# Nanobody mutations against a BolA family regulator

The binder covers a largely helical surface of a BolA family transcriptional regulator from Pseudomonadota, together with neighbouring loops and a strand residue. It is a nanobody (VHH), a single antibody domain with three variable loops, CDR1, CDR2 and CDR3.

Target sequence: MTSTLDLIREKLAVLEPEHISLEDDSAAHAGHAGAREGGHYQLTIVSAAFTGLNRVARHRLVYQTLGELMQTRIHALAIQALSPDEL

Starting binder sequence: QVQLVESGGGLVQPGGSLRLSCAASGFTSNFIIVAWFRQAPGKEREGVSWLLIIRDSTTYVDSVKDRFTISRHNANNTVYLQMNMLKPEDTAIYYCAAWGRVLVGGGADVYLYWGQGTQVTVSS

A model of the two together, with the target as the first chain:
Amino acid sequence: MTSTLDLIREKLAVLEPEHISLEDDSAAHAGHAGAREGGHYQLTIVSAAFTGLNRVARHRLVYQTLGELMQTRIHALAIQALSPDEL
Amino acid sequence: QVQLVESGGGLVQPGGSLRLSCAASGFTSNFIIVAWFRQAPGKEREGVSWLLIIRDSTTYVDSVKDRFTISRHNANNTVYLQMNMLKPEDTAIYYCAAWGRVLVGGGADVYLYWGQGTQVTVSS
Repeated sequence: MTSTLDLIREKLAVLEPEHISLEDDSAAHAGHAGAREGGHYQLTIVSAAFTGLNRVARHRLVYQTLGELMQTRIHALAIQALSPDEL
Repeated sequence: QVQLVESGGGLVQPGGSLRLSCAASGFTSNFIIVAWFRQAPGKEREGVSWLLIIRDSTTYVDSVKDRFTISRHNANNTVYLQMNMLKPEDTAIYYCAAWGRVLVGGGADVYLYWGQGTQVTVSS
């Protein structure tokens, strides 16, 4: 069985991230509205694809790259998206 | 305004080859990723191949790896998908897609542009 974390990493590979950190934060949010509808994840990703994009655009690029996972597996995704020249 | 127009689809026998073209107009120097997607009857649209412009690097789903090649030709703003060793399961409408930068206050926004699609049918 392929984990949601594995699926997220697979989808984001098209951005060729220089660094990626992904954490399952679901335990901290269990028992609230929408329980068991999907997971809560924290993503830090560094990619040249973000160069020149504002924060909203970077989040949109991530969401679009994840595609259907955003509707089926991911309830909430906190994103820190950086370009290499910002490090 | 960015426009993407696909061509090169058609009917081909199993094992055959096709080359799809995606002609781009507008502000194409702002592209971040150019990609090919496909949608088979009764299935959701799925990504097939991606070209990350800044790295000039390519990514493929496993089912087409070593059979399909995405490339671009900068002089005529065209992206290609060379499809070899075609199988019946490759039958789908193929769409060109591009993520492009659009300048706004505080940096650039990103827009996803789609072509109209071109039919590829692999059948005996």

All structures and outcomes here are model predictions, untested by experiment. Residues are numbered sequentially along each chain, without an antibody numbering scheme. Every mutation is in the binder, and each trial is compared with the running best, initially the starting design.

## The CDR loops and the target surface beneath them

Trial 1 combines I33W in CDR1 with A108G in CDR3 and is expected to reduce affinity sharply. In the starting design, I33 grazes target L15 and L61, while A108 packs against target L53 and forms backbone hydrogen bonds with target G52 and N54. The variant cannot be placed reliably on the target. Tryptophan may be too bulky and glycine may loosen the bonded backbone, but the pair does not separate these effects.

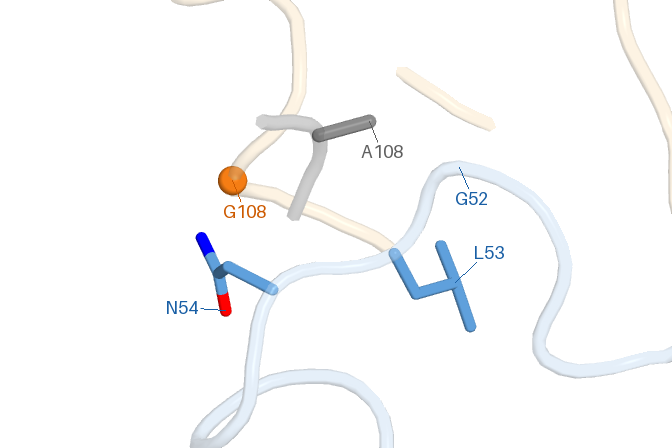
A108G near target G52, L53 and N54, with the variant laid onto the earlier pose and, as in all close-ups, the old side chain gray, the new one orange and target residues blue. Dashes in these pictures mark polar contacts in a single prediction; some don't hold up in repeat predictions, and the text doesn't count them.

With R55N in CDR2, trial 2, the modelled interface deteriorates greatly. R55 forms a salt bridge with target E18, and the variant has no dependable binding pose. Asparagine is shorter and neutral, so losing that charge pair is the likely cause.

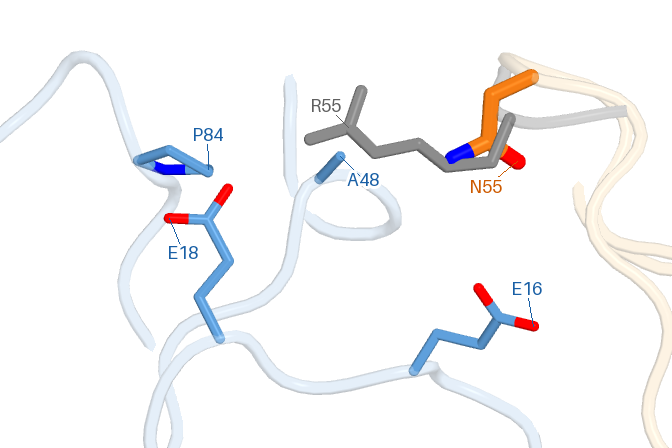
R55N beside target E16, E18, A48 and P84.

Trial 3 pairs T58S with R101K and is expected to reduce affinity. T58 only brushes target E16, whereas R101 hydrogen-bonds to the backbone of target T51 and lies against target L53. The new contacts are uncertain. Lysine keeps the charge but lacks arginine's flat, multi-donor guanidinium group, which could matter here, although T58S may also contribute.

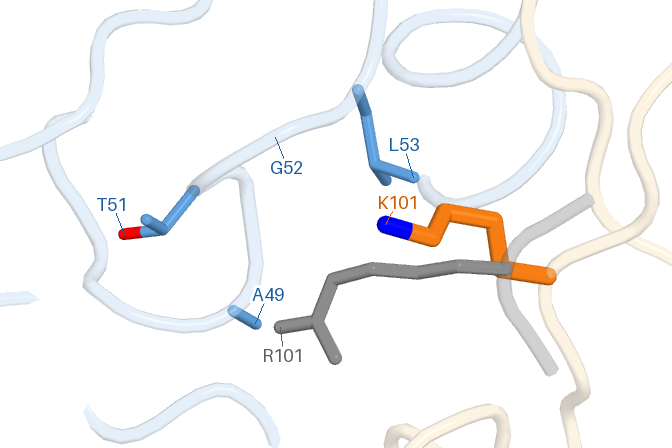
R101K with target A49, T51, G52 and L53.

The modelled interface deteriorates in trial 4, which makes the single mutation I54L. I54 rests on target A48, and no convincing pose emerges with leucine. The two side chains are equally large and similarly hydrophobic, which suggests that the position of the branch matters, either for packing or for the shape of CDR2.

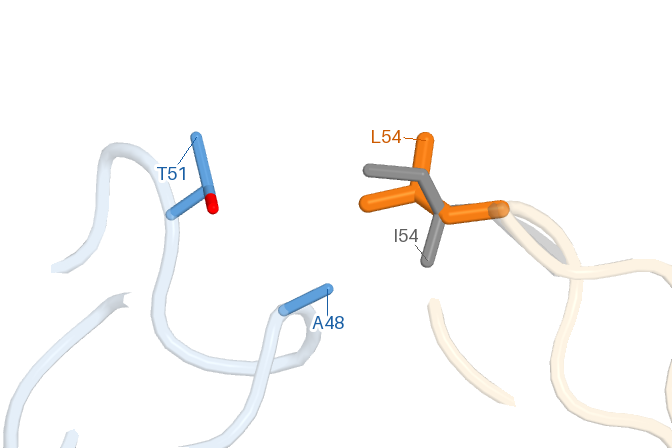
I54L next to target A48 and T51.

L52K and G105R, tested together in trial 5, are expected to reduce affinity substantially. L52 packs against target E16 and A49, while G105 has no lasting contact. The variant's placement is unresolved. Although lysine might seem a partner for glutamate, it could put a charge where nonpolar packing is needed; the arginine in CDR3 may be a separate burden.

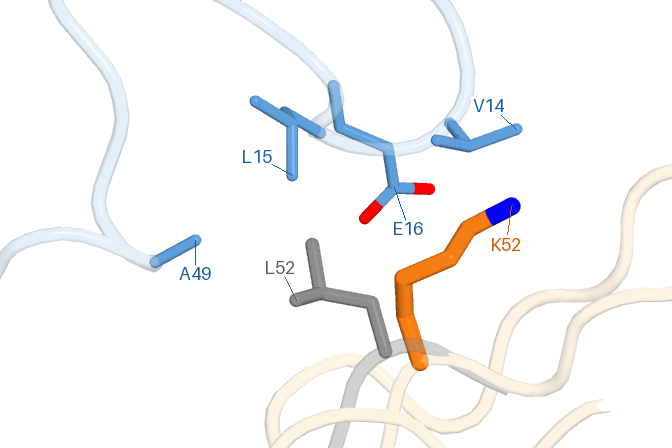
L52K among target V14, L15, E16 and A49.

Trial 6 introduces S29D in CDR1 and G105S in CDR3, and the modelled interface improves. Neither position touches the target consistently before or after, so the contacts do not explain the gain. An effect on loop conformation is possible, but cannot be assigned to either mutation. Both are carried forward in the new running best.

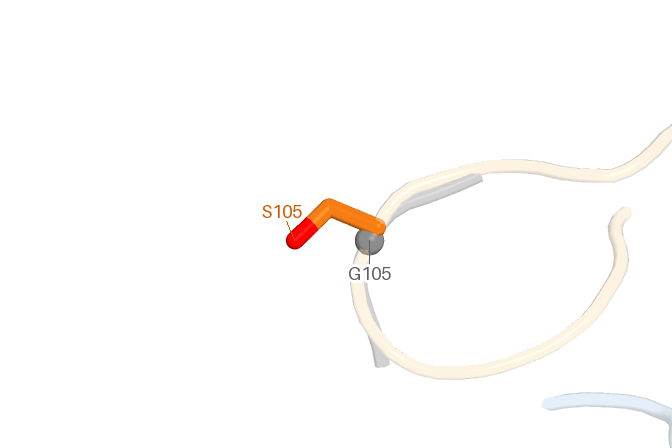
G105S, with no target residue close enough to be drawn.

## The target's 48–54 segment and the following helix

For I54R with R101K, trial 7, the modelled interface deteriorates severely. In the running best, I54 still sits on target A48, while R101 now only skims target T51 and L53. The variant finds no reliable pose. A long, charged arginine is probably a poor partner for alanine's methyl group, though the share due to R101K is unknown.

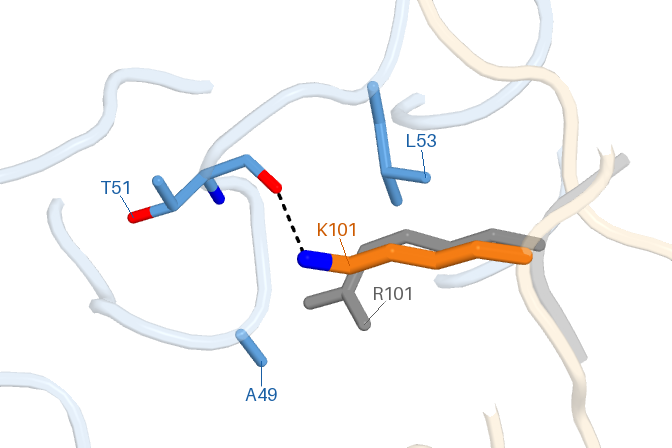
R101K near target A49, T51 and L53.

Trial 8, L112Y in CDR3, is expected to reduce affinity. L112 packs against target Q64, but tyrosine makes only glancing contact, and binder W99 loses its hydrogen bond to the same glutamine. The larger, rigid ring appears to disturb an arrangement that two binder residues share.

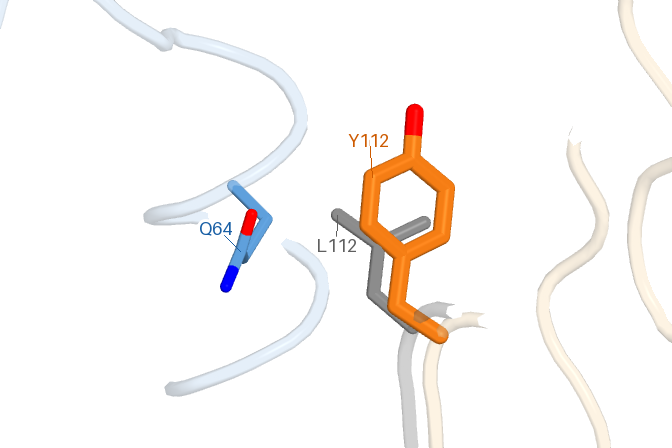
L112Y beside target Q64.

A large deterioration of the modelled interface follows I32F and V110A in trial 9. I32 lies against target A49 and L53, and V110 against target A57 and R60; the variant's contacts cannot be established. Phenylalanine may crowd the first site, while alanine may leave the second underfilled. Either could account for the result.

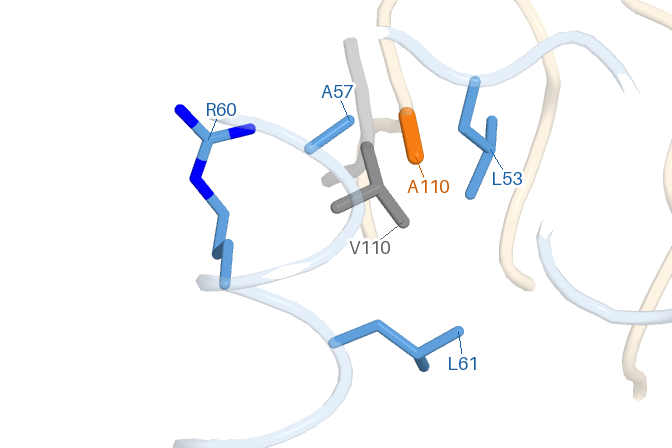
V110A facing target L53, A57, R60 and L61.

In trial 10, G107L alone is expected to reduce affinity markedly. G107 makes slight contact with target G52, and the leucine variant yields no trustworthy pose. Glycine allows backbone angles that leucine disfavours, so CDR3 in its present sequence may be unable to accommodate the side chain.

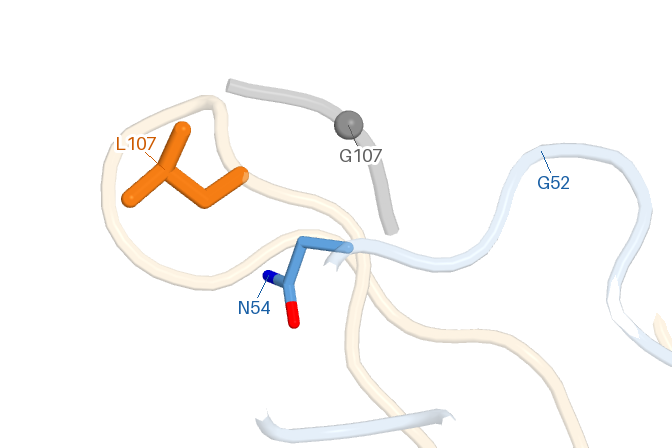
G107L near target G52 and N54, with the variant laid onto the earlier pose.

## The target's leucines and charged residues

Trial 11 tests I33T, and the modelled interface deteriorates sharply. I33 is only in light contact with target L15 and L61, yet the threonine variant cannot be positioned with confidence. Threonine keeps the beta branch but is smaller and polar. Hydrophobic bulk may therefore matter more here than the sparse contacts suggest, perhaps by supporting the binder's own loops.

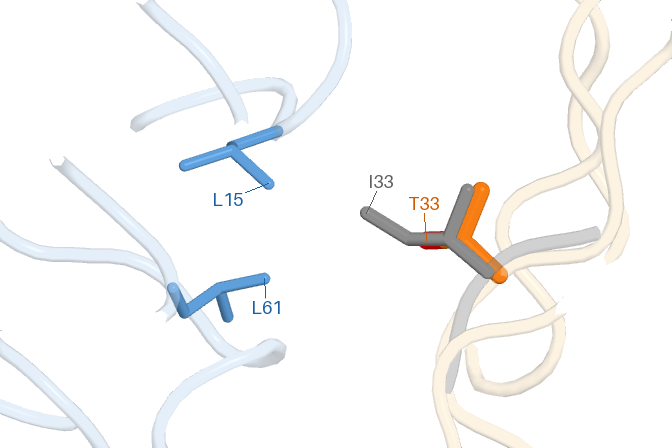
I33T near target L15 and L61.

S57T with D109G, trial 12, is expected to reduce affinity greatly. S57 hydrogen-bonds to target E16, and D109 forms a salt bridge with target R60. No clear pose remains. Threonine retains a hydroxyl, whereas glycine removes the charge and adds flexibility, making D109G the more plausible cause, though it is not isolated.

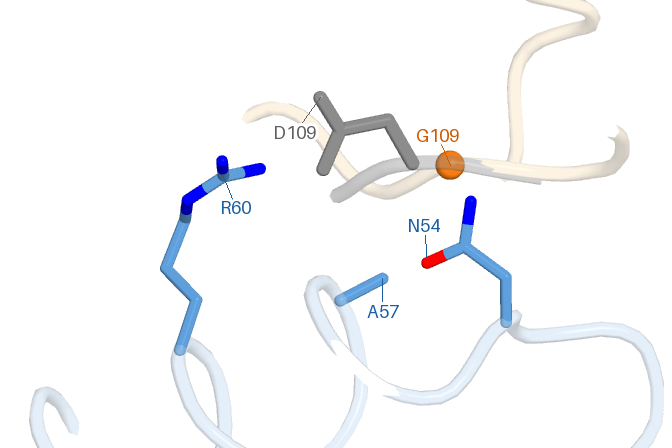
D109G beside target N54, A57 and R60.

The combination of R55G and V104T in trial 13 makes the modelled interface deteriorate substantially. R55 pairs with target E18, while V104 just reaches target N54. The variant's binding geometry is uncertain. Glycine cannot replace the salt bridge, which fits the result for R55N, but an additional effect of V104T cannot be excluded.

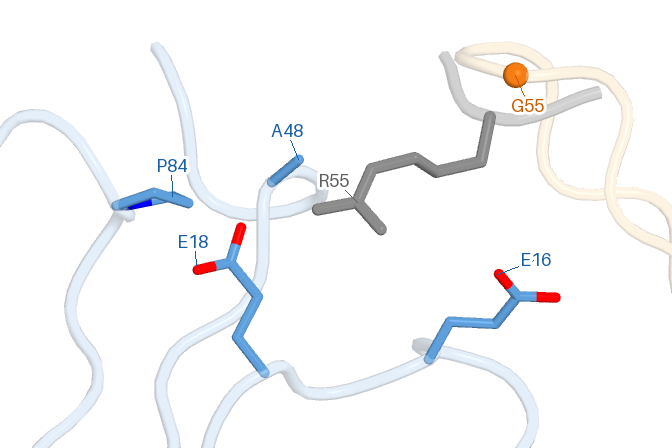
R55G with target E16, E18, A48 and P84.

Trial 14 makes the mutation I33G, which is expected to reduce affinity steeply. It removes the side chain that grazes target L15 and L61 and leaves no credible pose. Together with I33T, this suggests that the position needs a sizeable nonpolar group.

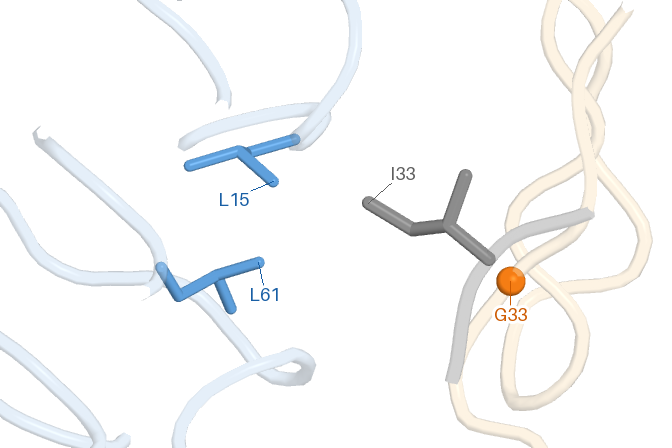
I33G near target L15 and L61.

In trial 15, A108K and D109I change adjacent CDR3 residues, and the modelled interface deteriorates greatly. A108 bonds through its backbone to target G52 and N54 and packs against target L53, while D109 pairs with target R60. The variant is not reliably placed. The mutations remove an acid and add a base close to that arginine, probably an unfavourable exchange, and their bulk could also distort the loop.

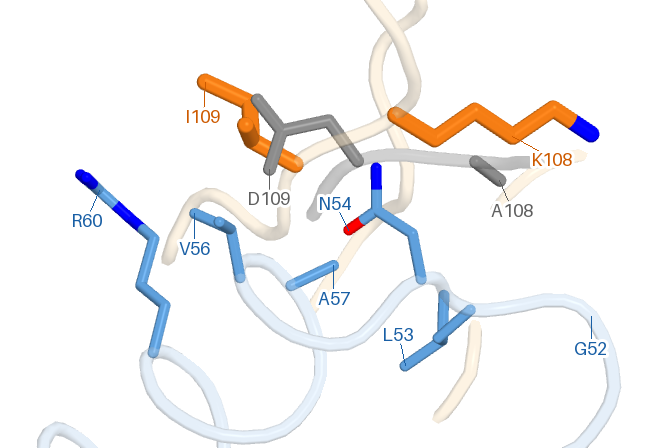
A108K and D109I alongside target G52, L53, N54, V56, A57 and R60.

## CDR3 at the target loop, and CDR1 and CDR2 around target V14

Trial 16 combines L103P with G107L and is expected to enhance affinity. Position 103 has no persistent target contact as either residue. Where G107 only brushed target G52, L107 packs against target G52, L53 and N54. Binder A108 gives up its packing on target L53, and binder V110 regains a backbone hydrogen bond to target R60 that the starting design had.

This variant differs from that of trial 10 only by L103P, so the proline changes how the leucine fares, perhaps by restraining CDR3 in a shape that presents it to the target. L103P is not tested alone. Both mutations enter the running best.

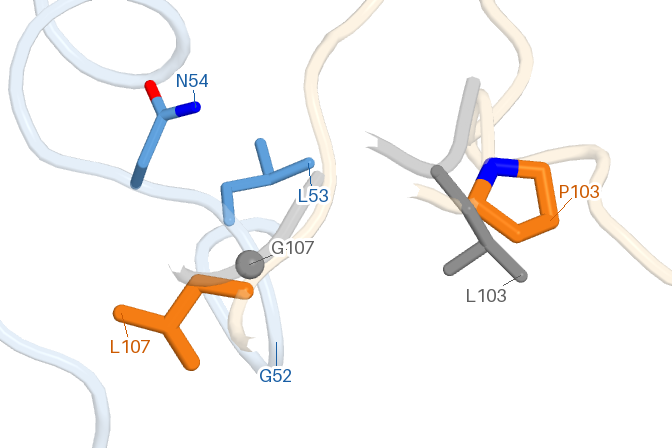
G107L and L103P, shown with target G52, L53 and N54.

With R55T and T59I in trial 17, the modelled interface deteriorates markedly. T55 hydrogen-bonds to and packs against target E16, in place of arginine's salt bridge to target E18. I59 keeps threonine's contact with target V14 and extends it to target A13, and binder L112 recovers packing on target Q64 that had lapsed in the running best. These added contacts seem unable to replace the charge pair, although T59I could carry a cost of its own.

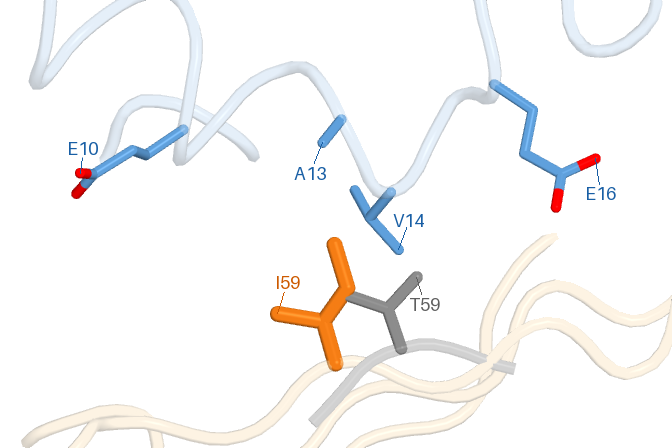
T59I near target E10, A13, V14 and E16.

Trial 18, I32L with R55M, is expected to reduce affinity sharply. I32 packs against target A49 and L53, and R55 bridges to target E18; the variant has no well-defined pose. Methionine offers much of arginine's length without its charge, so the result again fits a need for the salt bridge. The altered branching at position 32 may contribute too.

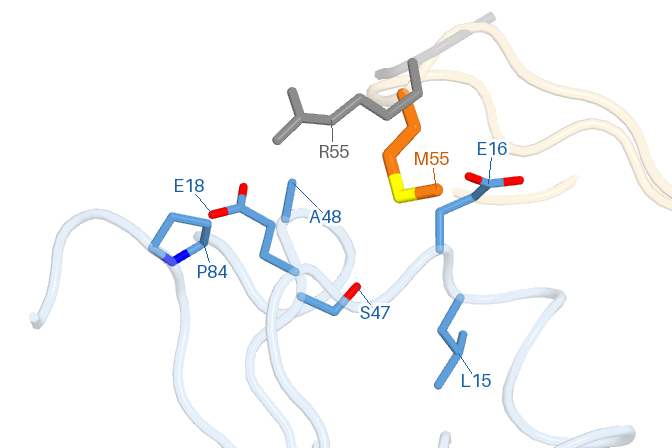
R55M beside target L15, E16, E18, S47, A48 and P84, with the variant laid onto the earlier pose.

The modelled interface improves with I33L in trial 19. The light contact at position 33 shifts from target L15 and L61 to target V14 and L15, and binder L112 again packs against target Q64. Leucine preserves the nonpolar bulk that threonine and glycine lack, and its different shape may let neighbouring residues settle better. The direct contacts are too slight to explain the gain alone. The mutation is kept.

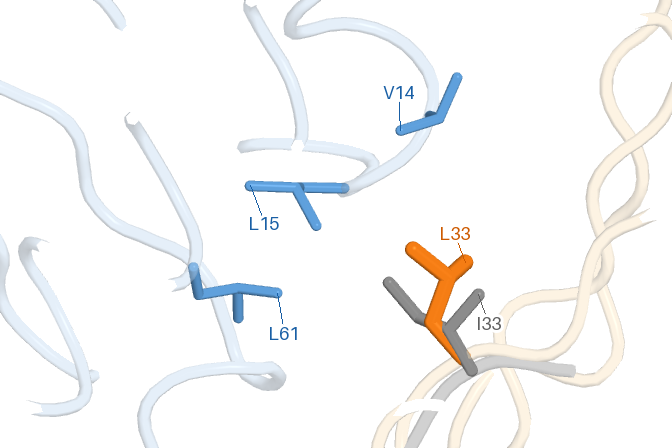
I33L near target V14, L15 and L61.

## The assembled interface

The best design overall is that of trial 19, which carries S29D, I33L, L103P, G105S and G107L. Its complex is predicted with confidence, and its expected affinity is much higher than that of the starting design.

Final binder sequence: QVQLVESGGGLVQPGGSLRLSCAASGFTDNFILVAWFRQAPGKEREGVSWLLIIRDSTTYVDSVKDRFTISRHNANNTVYLQMNMLKPEDTAIYYCAAWGRVPVSGLADVYLYWGQGTQVTVSS

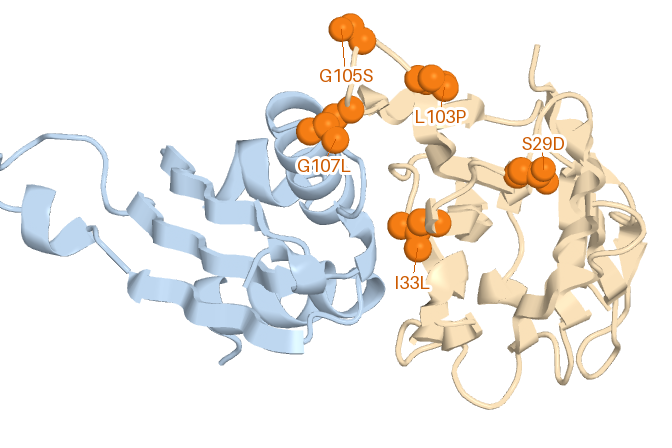
The whole final complex, with the target pale blue, the binder pale orange and the side chains that differ from the start as orange spheres.

The predictions favor a charged partner on each side of the site: binder R55 for target E18, and binder D109 for target R60. Every variant that replaces either fares much worse, though only R55N isolates the effect.

Between these, the predictions favor closely fitted nonpolar side chains. Binder I32 covers target A49 and L53, I54 meets target A48, L52 lies on target L15 and E16, and V110 rests on target A57 and R60. Position 33 does best with leucine, and poorly with threonine or glycine. Binder W50 and T59 contact target V14, and S57 contacts target E16, but their individual importance is untested.

At the target's 51–54 loop, the favored arrangement keeps the backbone hydrogen bonds of binder A108, the bond from binder R101 to target T51, and binder L107 accompanied by P103. On the following helix, binder W99 packs against target L61 and Q64 and hydrogen-bonds to the latter, with binder L112 alongside. Framework residue E44 of the binder remains near the like-charged target E68, a possible repulsion that no trial examines.

The predictions argue against neutralising the salt bridges, placing tyrosine at binder position 112, or introducing L107 without the proline. Paired mutations also caution, less directly, against charges at binder positions 52, 54 and 108. Even exchanging isoleucine for leucine needs a check at each site, since it is expected to reduce affinity at position 54 and enhance it at position 33.